# Side-chain changes in a nanobody against a Sulfobacillus harzensis thioredoxin

The site on this thioredoxin family protein from Sulfobacillus harzensis posed a mixed chemical problem: a binder had to cover hydrophobic side chains on a loop and nearby strands while accommodating the charged residues around them. Every structure and binding outcome described here was predicted by computation, not measured.

Target sequence: MPENFLAMPDVVLDFWAPWCRPCRALAPIVERWEQDGLVPVIRINVDQNPEAAGQFGVQGLPTLIHLRQGQEVGRATGQRPEPELKRALNLS

Starting nanobody: EVQLVESGGGLVRAGGSLRLSCAASLRSSSYLPLAVGWFRQDPGKEREFVAAIEVFGSSTSYPDSVKGRFTISKDNARNAVYLQMNNLKPEDTAVYYCAVSQRRRLRLEDVGYWGQGTQVTVSS

Here is the predicted structure of the unmutated complex.
């Protein structure tokens, strides 16, 4: 969690867990988006934040949620090819 | 650990305005703040909810007692939250506390960290 947590008007929330094999396959893709400056990413370990998934209606892992200006503009659940993830998240 | 530092309290005449500020920072923690806002407290009473805003959103909430007079906002550049208080009344006199929660709603029982508080006094 970044020190300046109030300064993120555009963000992707990445809900994951250590026991989730598809989450590990997704991680390099999401890390590259962050490194390339496509979108900021907050990685949320559901074992360390057990109530956070419920707060966003997350029912399966991995789940990515794109929030822009405080509104959900896209969501993707499960491992998918990167073009499908970007389209579902309104990142293409 | 979340550190919250309030400022902007003071003495003002009824009908006046004040703006409270809360500077926030997170030190080395897995704590996930989802809501930030304000409570206030009269001596001998429980803290009363005043305003909240979502950390990853812009949704706000207020009790009827302050709705239309108080506005909460975020400053992305300064990592701060503000409470603009207009048309102040003597019954708004209280210590005002900045608060954060790991839930998207800011309820007293869910507050994880508090600021030290800032006194607001409204004279008639």
């Amino acid at each position: 969690m970044p020190e300046n947590f109030l300064a993120m008007p555009d963000v992707v929330l990445d809900f994951w867990a250590p026991w989730c094999r598809p989450c590990r396959a997704l991680a390099p893709i999401v890390e590259r988006w962050e490194q390339d400056g496509l979108v900021p990413v907050i990685r949320i370990n559901v074992d360390q934040n057990p109530e956070a998934a419920g707060q966003f209606g997350v029912q399966g892992l991995p789940t990515l949620i794109h929030l822009r200006q405080g509104q959900e503009v896209g969501r993707a659940t499960g491992q998918r090819p990167e073009p499908e993830l970007k389209r579902a998240l309104n990142l293409s | 650990e979340v550190q919250l530092v309030e400022s902007g309290g003071g003495l003002v005449r009824a009908g006046g305005s004040l703006r409270l500020s809360c500077a926030a920072s997170l030190r080395s923690s897995s704590y996930l703040p989802l809501a930030v806002g304000w409570f206030r407290q009269d001596p001998g009473k429980e803290r009363e909810f005043v305003a909240a805003i979502e950390v990853f959103g812009s949704s706000t909430s207020y009790p009827d007692s302050v709705k239309g007079r108080f506005t909460i906002s975020k400053d992305n550049a300064r990592n701060a939250v503000y409470l603009q208080m207009n048309n102040l009344k003597p019954e708004d006199t209280a210590v005002y506390y900045c608060a954060v929660s790991q839930r998207r709603r800011l309820r007293l029982e869910d507050v994880g960290y508090w600021g030290q508080g800032t006194q607001v006094t409204v004279s008639s």

Numbering is sequential along each chain, and residues belong to the binder unless labelled as the target's. Each trial modified the incumbent, the best design so far.

## Trial 1: L32F+P33S+V36A

In CDR1, L32 lay against target M1, I44 and N49, P33 touched target M1 and F5, and V36 grazed target L6. Changing all three was computed to be unfavorable. No reliable pose emerged, and the effects of the individual changes could not be separated.

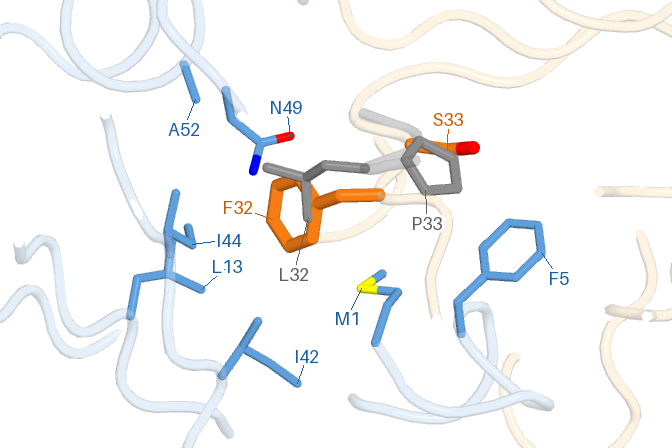
L32F and P33S are overlaid on the earlier pose near target M1, F5 and I44, with old side chains gray, new ones orange and target residues blue. The close-ups each come from a single predicted structure, whose polar contacts are dashed; a bond that most other predictions lack is treated as absent in the text.

## Trial 2: F56M

Methionine replaced the CDR2 ring that contacted target M1, V11 and I42. The variant was a poorer predicted binder. It could not be placed confidently, suggesting that a flexible hydrophobic chain was an inadequate substitute for the ring.

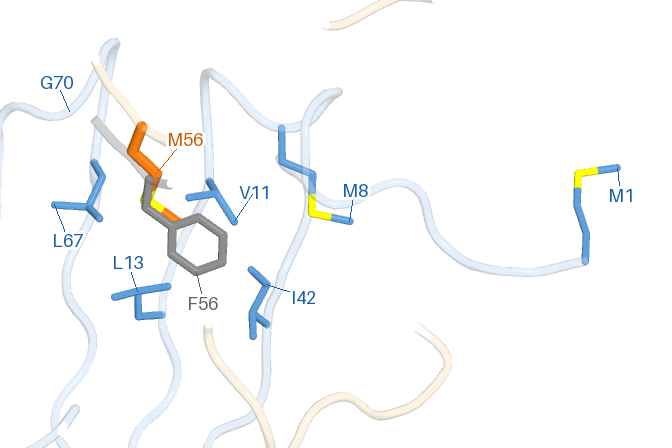
F56M is shown with target M1, V11 and I42.

## Trial 3: L26N+L32N+F56S

Polar residues replaced L32, F56 and L26, a CDR1 residue that touched target M1 and F5 and shared a backbone hydrogen bond with target E3. The combination was predicted to weaken binding. Its pose was uncertain, plausibly because so much hydrophobic surface was removed at once.

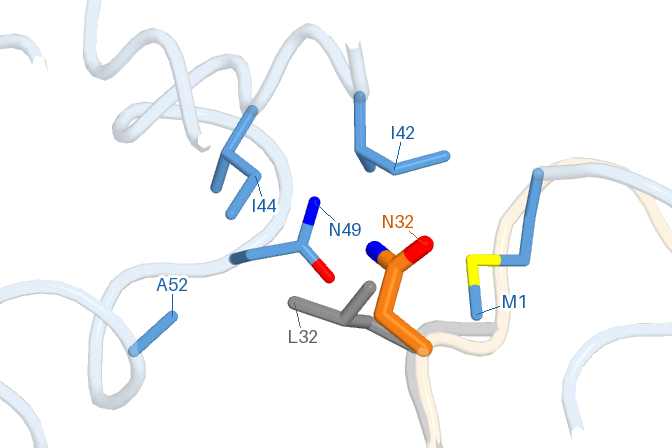
L32N is overlaid on the earlier pose near target M1, I44 and N49.

## Trial 4: L26F+S58V+R103V

Besides L26, this trial changed S58 in CDR2, which skimmed target Q69 and G70, and R103 in CDR3, which formed a salt bridge with target E51. Predicted binding was about the same, so the starting design stayed. F26 retained contact with target F5, V103 met target E51 and Q55, and V58 remained peripheral. Gains and losses elsewhere may have balanced.

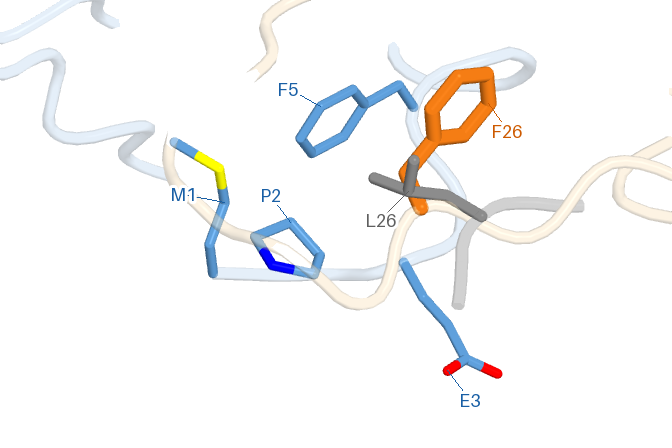
L26F is shown beside target M1, P2, E3 and F5.

## Trial 5: S29D

An acid replaced S29 in CDR1, which only brushed target M1. The change was computed to be roughly neutral and was not kept. The backbone of D29 hydrogen-bonded to target N49, perhaps offsetting losses that included the bond between L26 and target E3.

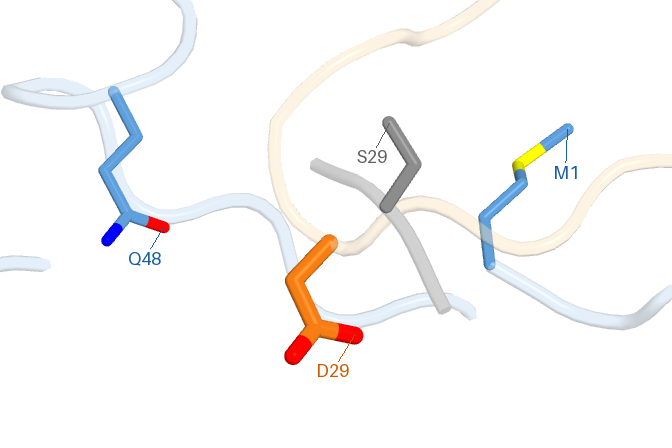
S29D is shown near target M1 and Q48, with the old binder overlaid on the new pose.

## Trial 6: L26K

Lysine replaced the leucine lying against target M1 and F5. This was predicted to strengthen binding, and the variant became the incumbent. K26 itself hardly reached target F5, but the pose shifted: R27 formed a salt bridge with target E34, S29 paired backbones with target R43, and L32 reached target M8. The benefit probably came from this repositioning.

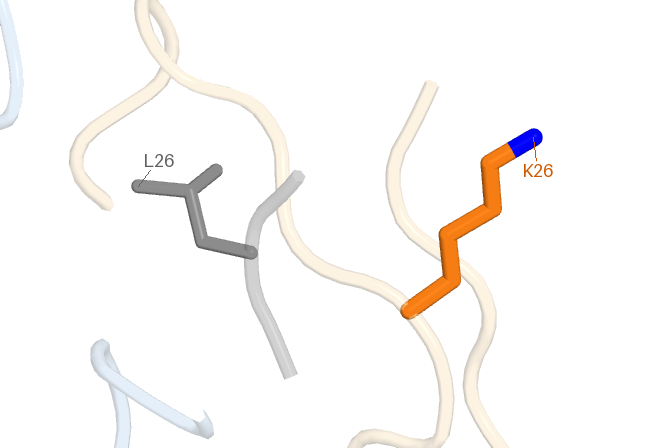
L26K is shown with the old binder overlaid on the new pose and no target residue close enough to draw.

## Trial 7: S29R

S29, now hydrogen-bonded to the backbone of target R43, became arginine. The result was a better predicted binder and was carried forward. R29 preserved that bond and added salt bridges to target E31 and E34. Its long, positive side chain apparently suited these two acids, which lie about one helical turn apart.

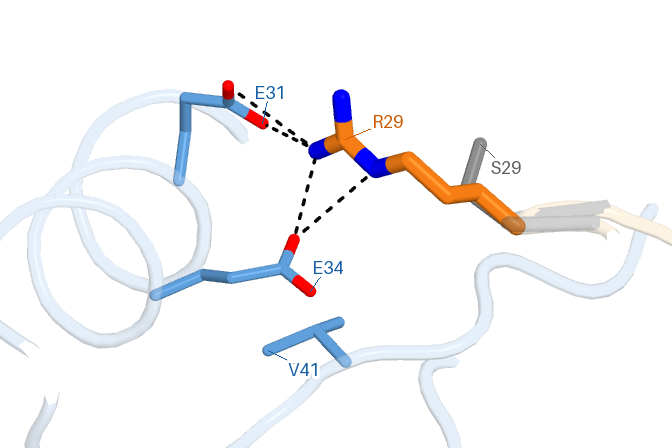
S29R is shown with target E31, E34 and V41.

## Trial 8: F56T

Threonine replaced binder F56, which in the shifted pose rested against target F56, L67 and G70. The change was computed to be strongly unfavorable. T56 still touched target F56 and hydrogen-bonded to target Q55, but that bond seemingly could not repay the lost packing.

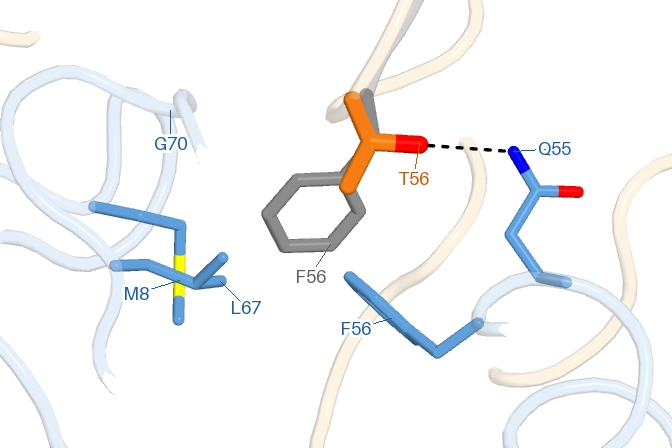
Binder F56T is shown among target Q55, F56, L67 and G70.

## Trial 9: L34S

L34 in CDR1, seated against the target helix at E51 and A52, became serine. Binding was predicted to weaken greatly. No dependable pose was obtained; a small polar group probably could not cover the helix as leucine had.

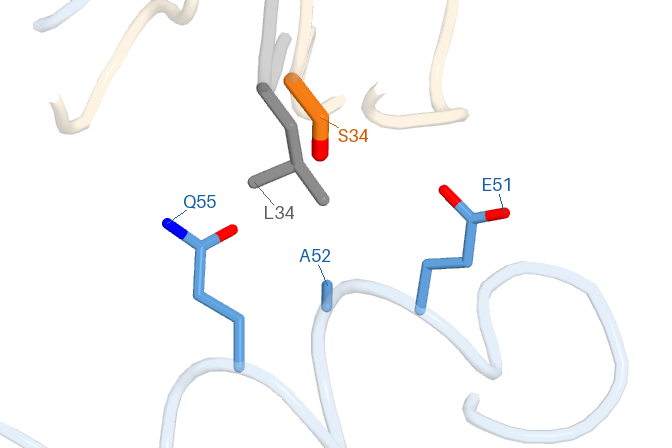
L34S is shown with target E51, A52 and Q55.

## Trial 10: S30M

Methionine replaced S30, a CDR1 residue in marginal contact with target I42 and R43. This gave a poorer predicted binder. M30 only grazed target R43, so the longer chain may have added flexibility without useful packing.

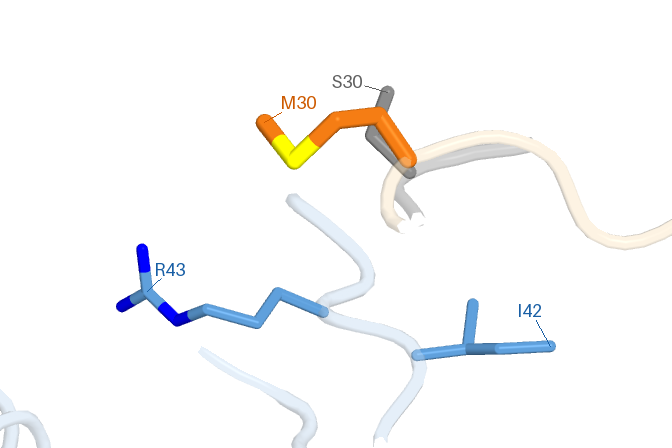
S30M is shown beside target I42 and R43.

## Trial 11: K26L+S30Y+Y31F

All three CDR1 residues had made only faint contacts: K26 with target E3, S30 with target I42 and R43, and Y31 with target I42. Together the changes were computed to be favorable, and all entered the incumbent.

The restored L26 regained target F5 and the backbone bond to target E3, Y30 lay against target R43, and F31 stayed marginal. Elsewhere, the backbone of Q102 bonded to target N49, although R27 lost its salt bridge and R29 came near the like charge of target R43. Aromatic rings often pack well against arginine, which may have helped, but no single change could be credited.

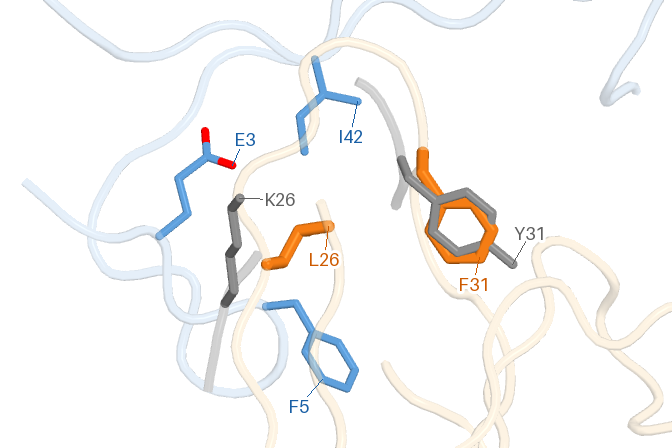
K26L and Y31F are shown near target E3, F5 and I42, with the old binder overlaid on the new pose.

## Trial 12: R27L

Leucine replaced R27 in CDR1, which by now only brushed target P2 and E3. The variant was a far poorer predicted binder. It had no reliable pose, and the sparse contacts of R27 did not explain so large an effect.

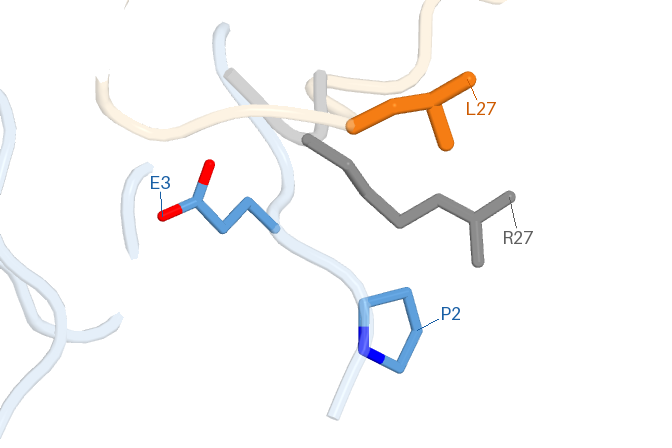
R27L is overlaid on the earlier pose beside target P2 and E3.

## Trial 13: V55G

This change removed the CDR2 side chain resting on target F5 and L6. It was predicted to weaken binding sharply. G55 scarcely reached target L6, and the salt bridge from R29 to target E31 disappeared. Lost hydrophobic packing, possibly with a looser loop, was the likely cause.

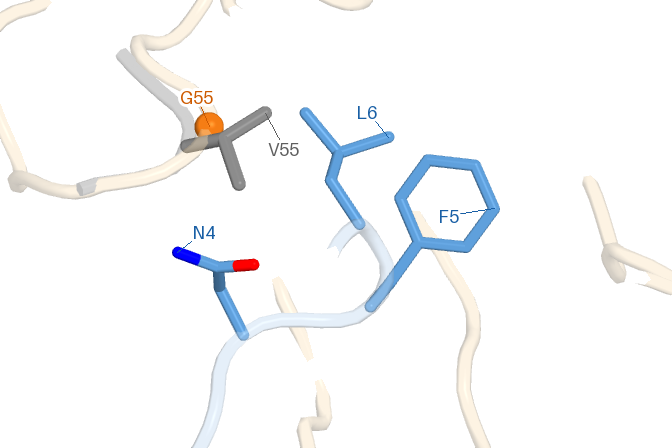
V55G is shown with target N4, F5 and L6.

## Trial 14: R27H

Histidine replaced R27 at its glancing contact with target P2 and E3. The change was computed to be favorable and was retained. H27 touched the same residues just as lightly, so contacts did not explain the gain. Considered with R27L, the result may reflect a preference for a compact polar residue here.

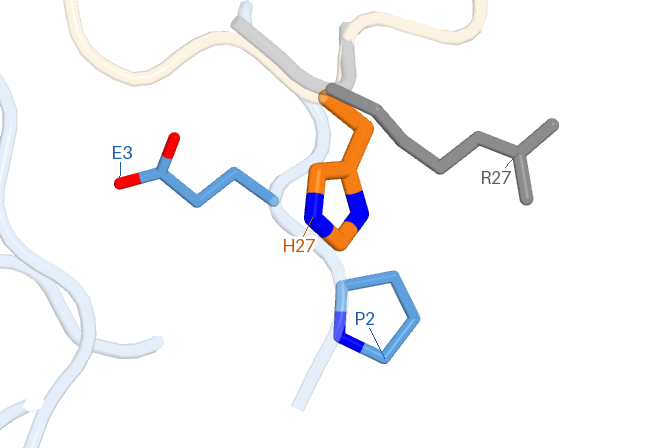
R27H is shown beside target P2 and E3.

## Trial 15: Y30R

Arginine replaced the tyrosine lying against target R43. A much poorer predicted binder resulted. R30 made little contact with target R43, and both the R29 salt bridge to target E31 and the Q102 bond to target N49 were lost. Removing the ring and placing a positive charge near another probably both contributed.

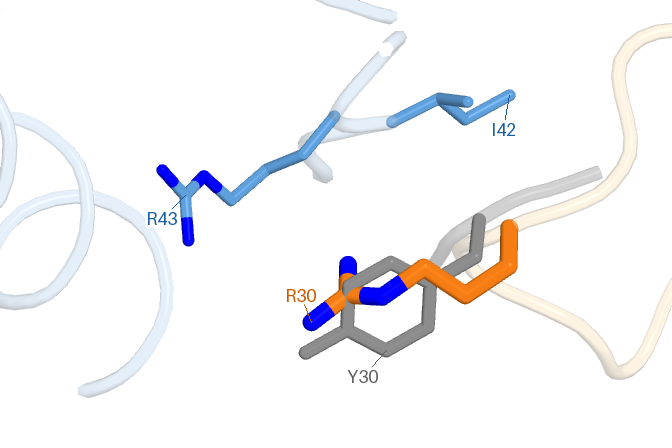
Y30R is shown beside target I42 and R43.

## Trial 16: F56L

Binder F56, then contacting target M8, F56 and L67, became leucine. This was computed to be highly unfavorable. The variant could not be positioned with confidence, again suggesting that hydrophobicity without the ring's size and shape was insufficient.

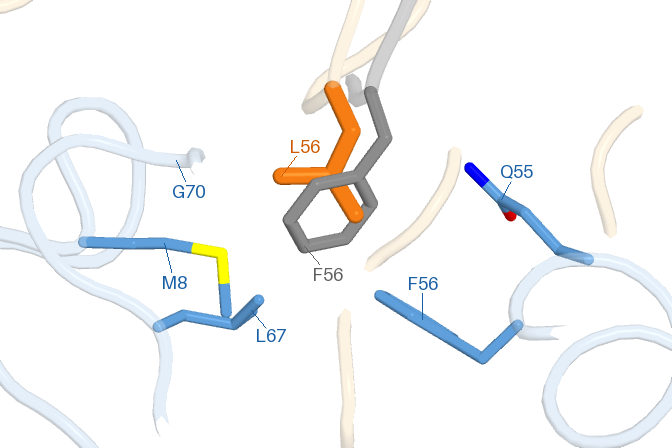
Binder F56L is shown among target M8, F56 and L67.

## Final design: R27H+S29R+S30Y+Y31F

The best design overall came from trial 14. It was a far better predicted binder than the start, with a confidently modelled interface. Position 26 had returned to leucine, leaving four net changes, all in CDR1.

Final sequence: EVQLVESGGGLVRAGGSLRLSCAASLHSRYFLPLAVGWFRQDPGKEREFVAAIEVFGSSTSYPDSVKGRFTISKDNARNAVYLQMNNLKPEDTAVYYCAVSQRRRLRLEDVGYWGQGTQVTVSS

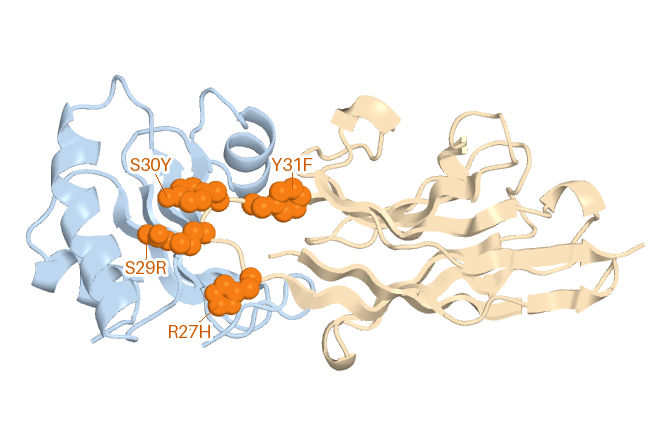
The whole final complex is shown with the target pale blue, the binder pale orange and side chains that differ from the start as orange spheres.

## What this target wants from a binder

The predictions favored hydrophobic anchors: phenylalanine at binder position 56 against target M8, F56 and L67, valine at 55 against target F5 and L6, and leucine at 34 against target E51 and A52. L32 and P33 extended this surface, although neither was changed alone.

Beside these anchors, they favored arginine at 29, pairing with target E31 and E34 while its backbone bonded to the target strand at R43. At 30 they favored tyrosine against that same target arginine, and at 27, histidine.

They disfavored methionine, leucine or threonine at 56, shrinking the side chains at 34 or 55, leucine at 27, and methionine or arginine at 30. The value of charge appeared to be local: arginine was predicted to help where it faced the target's acids and to hurt one position later, where it faced another arginine.